Interviewer: Histidine is the signature residue of this site, since the target, a HIT domain-containing protein, takes its name from a histidine triad.

The target reads: MQAYEVFRDNVSMAFLDSKPLFYGHTLLIPLAHYETLCDLPNELVQPIFANAKKLALAVKVAMSSDGILVLINNKVSQSVPHLHIHIIPRRFKDGLRGFLWPRKEYKTRDEVLSVQKAIREAFEKLGLW

The starting nanobody, numbered sequentially along its chain, reads: QVQLQESGGGLVQAGGSLRLSCAASGTISSSYIMGWYRQAPGKQREWVAGITDGGITTYADFVKGRFTISRDNAKNTVFLQMNSLKPEDTAVYYCNRIDYGGFFEAVPWGKGTQVTVSS

Here is the predicted structure of the unmutated complex.
Amino acid sequence: MQAYEVFRDNVSMAFLDSKPLFYGHTLLIPLAHYETLCDLPNELVQPIFANAKKLALAVKVAMSSDGILVLINNKVSQSVPHLHIHIIPRRFKDGLRGFLWPRKEYKTRDEVLSVQKAIREAFEKLGLW
Amino acid sequence: QVQLQESGGGLVQAGGSLRLSCAASGTISSSYIMGWYRQAPGKQREWVAGITDGGITTYADFVKGRFTISRDNAKNTVFLQMNSLKPEDTAVYYCNRIDYGGFFEAVPWGKGTQVTVSS
């Protein structure tokens, strides 16, 4: 059985998820094999995310949805070890409750500043500025 | 259902070479992604190289030109030629196959093949 492909260009292709959260749930994948977003070369980031935007617009129109969820799981909760961007049509009150995650609070301002500092320092350490 | 069998591992001295094979059997889709992964003791499995049905190859940065992924579609087999092996390459090597010609699902992981590089 072939995939139900809806889009392809020279860097990526998209097809229907066979076990959708909602009808129209679409997967966008790079044609080259990369496991996670962190593995994706910089030159592919822009064209693949431009394609994600095109798909979000097309899926929203085709399914007459109120909105779109764009989601990438990287390692954790990623059962297929190839980068795939979920494009999921959403409606107000559609019942997606299993997506909710527990919220936490920082107990002190110092805890917030420590986390902020750690992330900013990681940018410098990895040369991402 | 697709089954994978890795082979070609063994003990080799640093600087040596090995060629790993990953044979796929069962119901084989022409729309696929295959990759090599490795897992050293106490570490998470990490991606090494990939090849797609279109023949596009990709490599993790640590490979640095030492490994080459290739394929024989007639035999549904993917290869990893490993040259200039280092002790840190010691791991169990696994292949994985993702068929996207139906469900987008990964084939279950096999037993892998042990690669041991002595100094």

What are your answers based on?

Designer: Every structure and outcome here is computed, and no affinity is measured.

Interviewer: The first candidate carries G54R, in CDR2. Can I order it without worrying about losing binding?

Designer: The starting design has no reliable pose, so G54 has no known partners. Yes, predicted binding improves greatly, and this becomes the template. The contacts don't explain why: R54 sits near target R8, and like charges ordinarily repel.

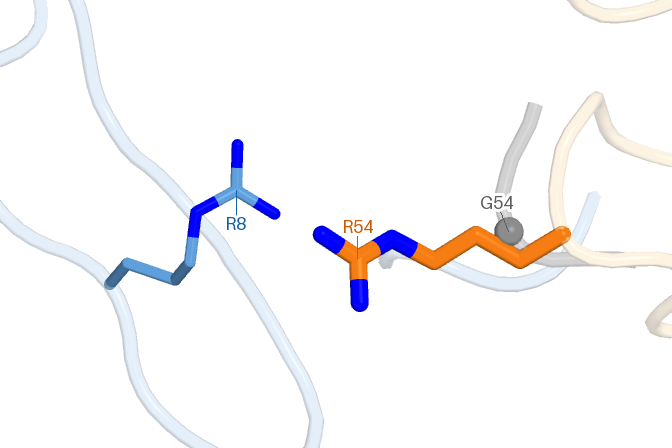
G54R near target R8, with the old side chain gray, the new one orange and target residues blue. Dashes in these pictures mark polar contacts in a single prediction; the text follows the consensus of the predictions, so the two can differ.

Interviewer: Are G101L and A106G, in CDR3, likely to make the binder stickier?

Designer: G101 forms a backbone-to-backbone hydrogen bond with target A3, and A106 grazes target S79, V80 and P81. No, likely far less sticky. No dependable pose remains. Leucine may crowd the backbone pairing, or glycine may loosen the loop.

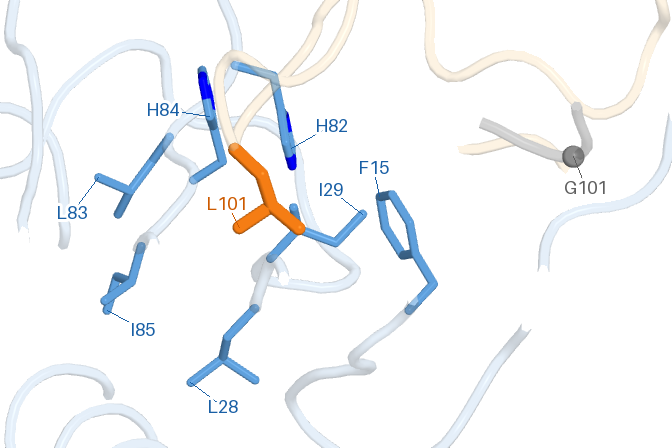
G101L laid onto the template's pose, with target F15, I29, H82 and H84.

Interviewer: Is I33Y with I56F a gain or a loss?

Designer: Binder I33, in CDR1, rests against target H33 and H82, and I56, in CDR2, against target A32. The prediction is a large loss, with no trustworthy pose. Either ring could be too bulky.

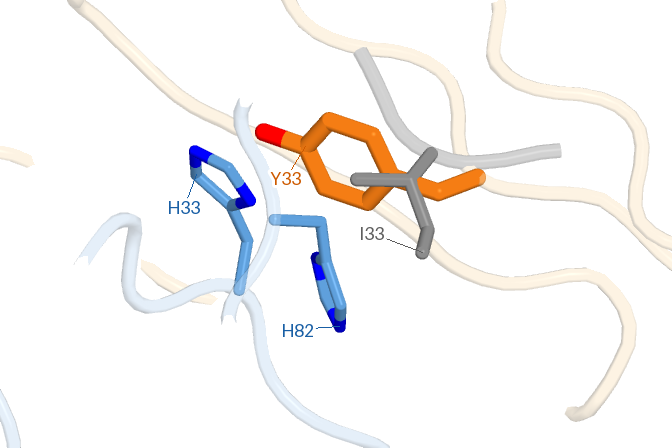
I33Y beside target H33 and H82.

Interviewer: Can I safely order G101T with F104Q?

Designer: G101 pairs with target A3, while F104, also in CDR3, nestles among target F15, L27, I29, V80, H82 and H84. No, predicted binding drops sharply. The binder shifts: T101 leans on target A3 and F15, Q104 finds no steady partner, and binder I98 leaves target H82. A polar amide probably suits that largely greasy pocket poorly, though threonine may share the blame.

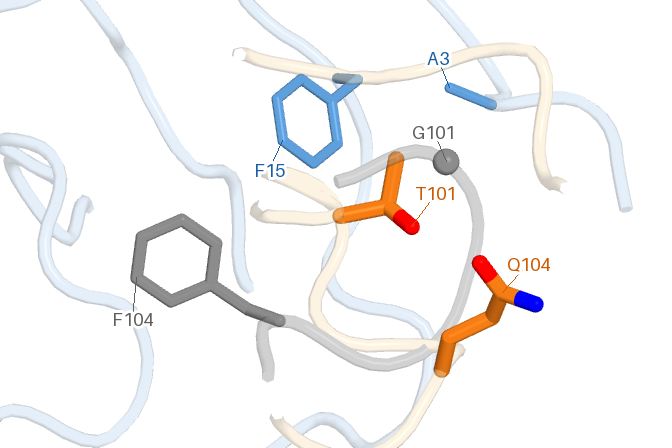
F104Q and G101T with target A3 and F15, the old binder laid onto the new pose.

Interviewer: Would Y100F, in CDR3, make it stickier?

Designer: Y100 lies against target M13. No, likely much less sticky, and the pose becomes uncertain. Only a hydroxyl is removed, so it seems to matter, but the contacts don't show why.

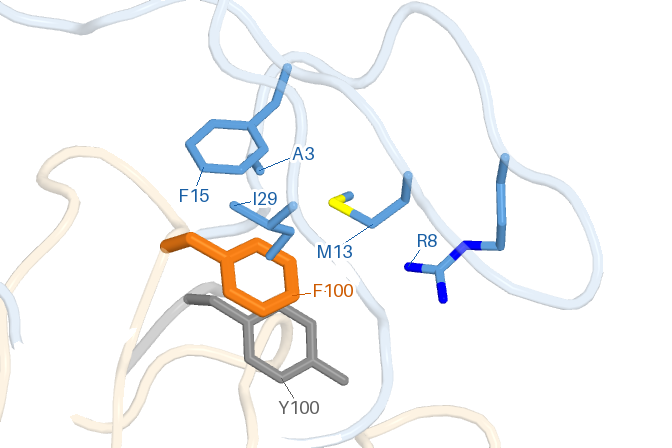
Y100F with target A3, R8, M13, F15 and I29.

Interviewer: Gain or loss for I98R?

Designer: I98, in CDR3, covers target V80, P81 and H82. Seemingly a loss, by prediction. R98 keeps only V80, and the binder slides. Its I33 trades target H33 and H82 for L31, and its Y37 loses a hydrogen bond to the backbone of target P81. A long, charged side chain probably fits this mostly nonpolar patch badly.

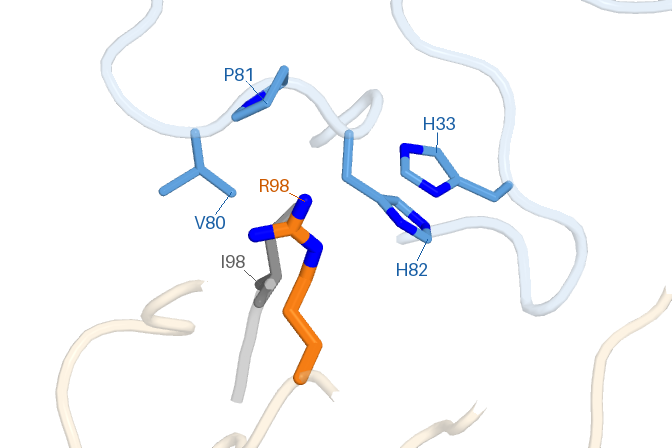
I98R with target H33, V80, P81 and H82.

Interviewer: Can I order G101A with F104Y and keep binding?

Designer: These again alter the partner of target A3 and the ring in the pocket. No, binding is expected to fall steeply. In a shifted pose, A101 touches target M1, Q2 and A3. Y104 hydrogen-bonds to target D17 but retains only V80 from the pocket. Its hydroxyl may be unwelcome inside, although this pair can't prove that.

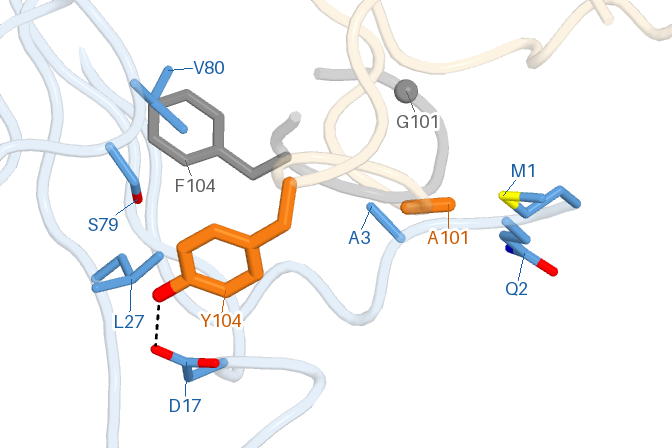
F104Y and G101A with target M1, Q2, A3, D17 and V80.

Interviewer: Is I33S likely to be stickier?

Designer: That replaces the isoleucine lying on target H33 and H82. No, it is predicted to be far less sticky, without a credible pose. Serine is presumably too small and polar to cover those rings.

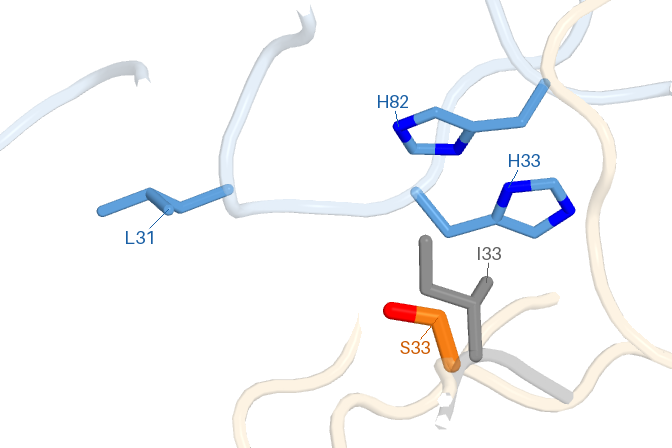
I33S laid onto the template's pose, with target L31, H33 and H82.

Interviewer: How do you judge F104M?

Designer: F104 fills the pocket around target F15, L27 and I29. The model gives a heavy loss and no settled pose. Methionine is hydrophobic too, so the pocket apparently needs the flat, rigid ring as well.

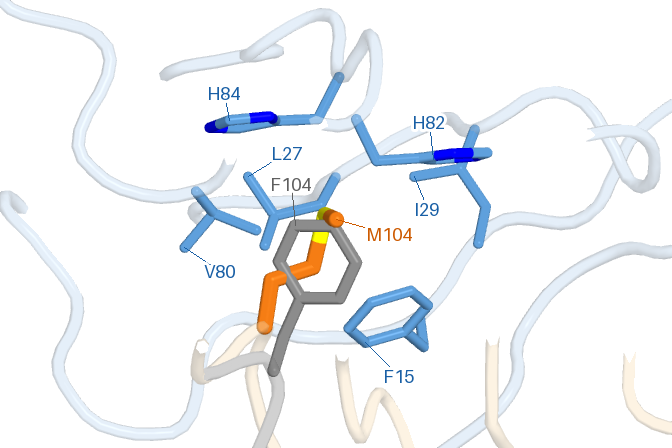
F104M among target F15, L27, I29, V80, H82 and H84.

Interviewer: Is I33P with G35S, both in CDR1, safe to order?

Designer: Binder I33 meets target H33 and H82, and binder G35 just brushes H33. No, computed binding drops a long way, and the pose is unresolved. Proline could distort the backbone, or serine could take up space that glycine leaves free.

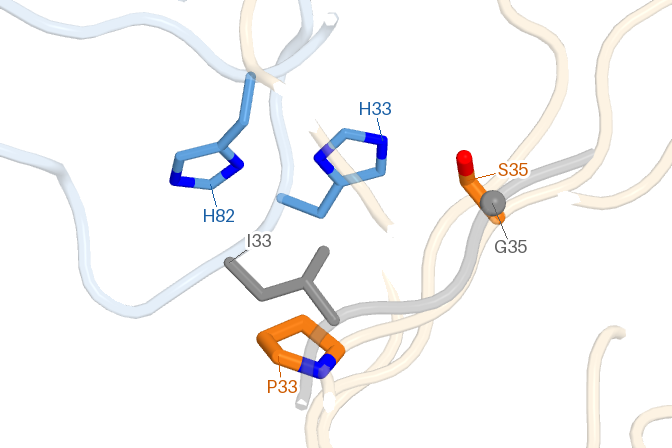
I33P and G35S laid onto the template's pose, with target H33 and H82.

Interviewer: Would M34T with G101A make it stickier?

Designer: Binder M34, in CDR1, hardly reaches target H33, and G101 has its backbone bond to target A3. Yes, likely stickier, and both mutations enter the template. T34 remains marginal and A101 keeps the bond, so the contacts leave the gain unexplained. Alanine's tolerance here does point to F104Y as the earlier problem.

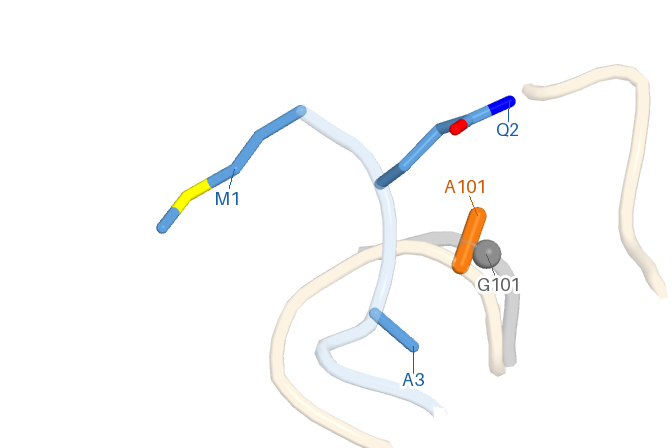
G101A beside target M1, Q2 and A3.

Interviewer: Is Y100F with G102R a gain or a loss?

Designer: Y100 sits on target M13, and G102, further along CDR3, skims target M1 and A3. A large predicted loss. F100 touches target M13, F15 and I29, and R102 touches M1, but the binder moves, pulling its I33 off both histidines and breaking its Y37 hydrogen bond to target H33. Y100F fares badly alone, so arginine needn't be the cause.

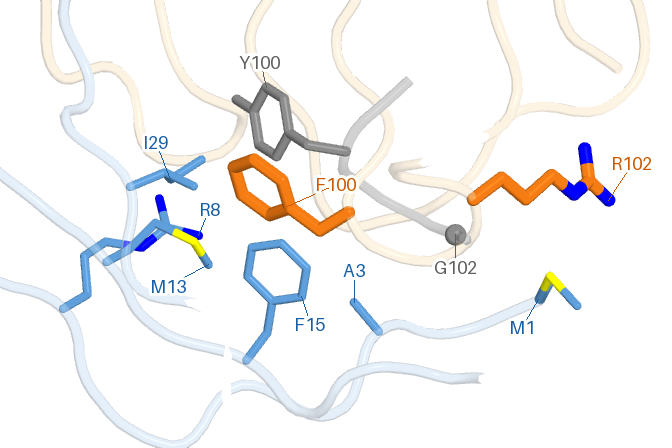
Y100F and G102R with target M1, A3, M13, F15 and I29.

Interviewer: Can I order G35H with A101I without losing binding?

Designer: Binder G35 is at the edge of target H33, and A101 pairs with target A3. No, modelled binding falls sharply, leaving no reliable pose. Both mutations add bulk where room may be scarce, and either could be responsible.

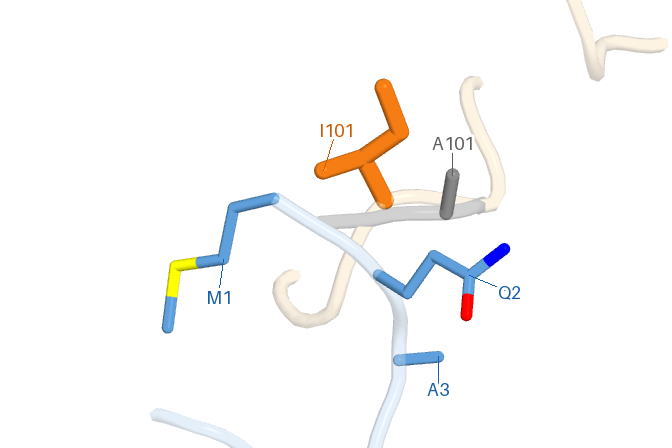
A101I laid onto the template's pose, with target M1, Q2 and A3.

Interviewer: Are T52N and I98V likely to make it stickier?

Designer: T52, in CDR2, lightly touches target L31, A32 and H33, while I98 spans target V80, P81 and H82. Yes, likely stickier, and this is the new template. N52 packs against target L31 and hydrogen-bonds to its backbone, while V98 holds V80 and P81. Binder Y100 gains target I29 and A106 settles on P81, though I56 leaves A32. The new bond and the trimmer valine may both help.

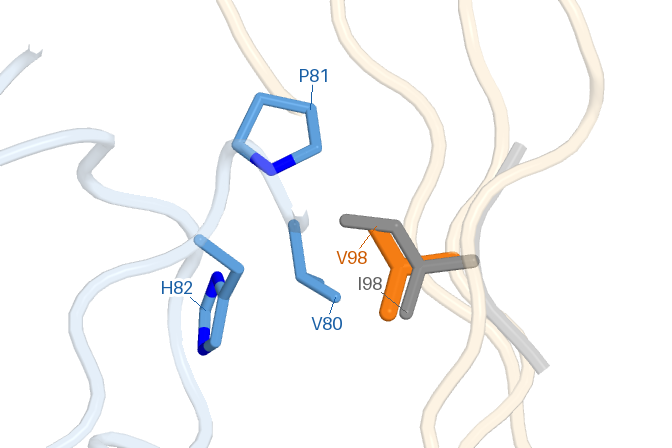
I98V with target V80, P81 and H82.

Interviewer: What about A101G, gain or loss?

Designer: A101 makes the backbone bond to target A3. Seemingly neither: the prediction is a wash, so the template keeps alanine. Glycine makes the same bond, which needs no side chain. That suggests M34T supplied the earlier gain, although the template has changed since.

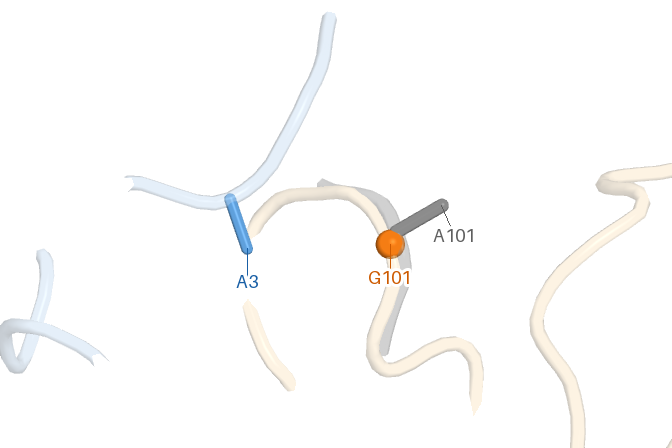
A101G beside target A3.

Interviewer: Can I order V98L with V107S without worry?

Designer: V98 rests on target V80 and P81, while V107, also in CDR3, has no lasting contact. No, predicted binding drops. L98 reaches target H82 and keeps V80 but loses P81, and S107 has no steady partner either. Leucine's shape may fit less well, or serine may unsettle the loop.

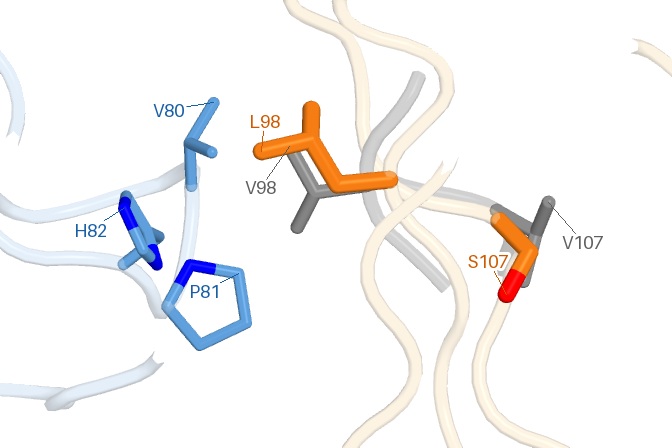
V98L and V107S with target V80, P81 and H82.

Interviewer: Which design comes out best overall?

Designer: The template carrying M34T, T52N, G54R, I98V and G101A. Its modelled interface is confident, and it is predicted to bind far better than the start.

Its sequence is: QVQLQESGGGLVQAGGSLRLSCAASGTISSSYITGWYRQAPGKQREWVAGINDRGITTYADFVKGRFTISRDNAKNTVFLQMNSLKPEDTAVYYCNRVDYAGFFEAVPWGKGTQVTVSS

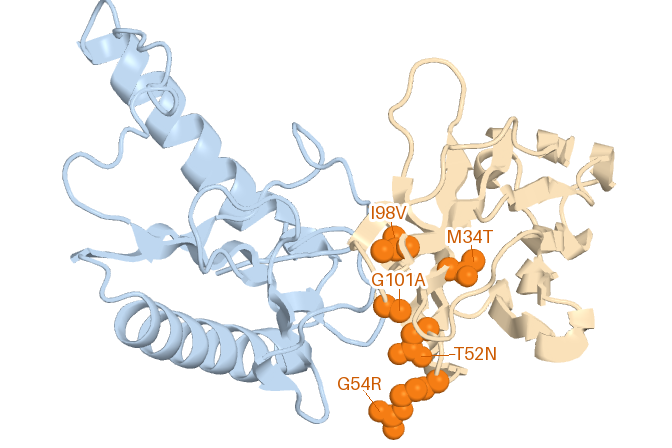
The final complex, with the target pale blue, the binder pale orange and side chains that differ from the start as orange spheres.

Interviewer: So what does this target want from a binder?

Designer: In CDR3, the predictions favor phenylalanine at 104 for the pocket, tyrosine at 100 against target M13 and I29, and valine or isoleucine at 98 over target V80 and P81. They favor glycine or alanine at 101, pairing with the backbone of target A3.

Elsewhere, they favor isoleucine at binder 33 on the two histidines and asparagine at 52 by target L31, with arginine at 54 and probably threonine at 34 helping for unclear reasons. Binder Y37, W47 and T58 hydrogen-bond to target H33, F103 rests on target M1 and S18, and W109 on target P81, though none of these is varied.

The predictions argue against replacing binder I33, Y100 or F104, or putting arginine at 98. On evidence from paired mutations only, they also discourage anything larger than glycine at binder 35 or alanine at 101.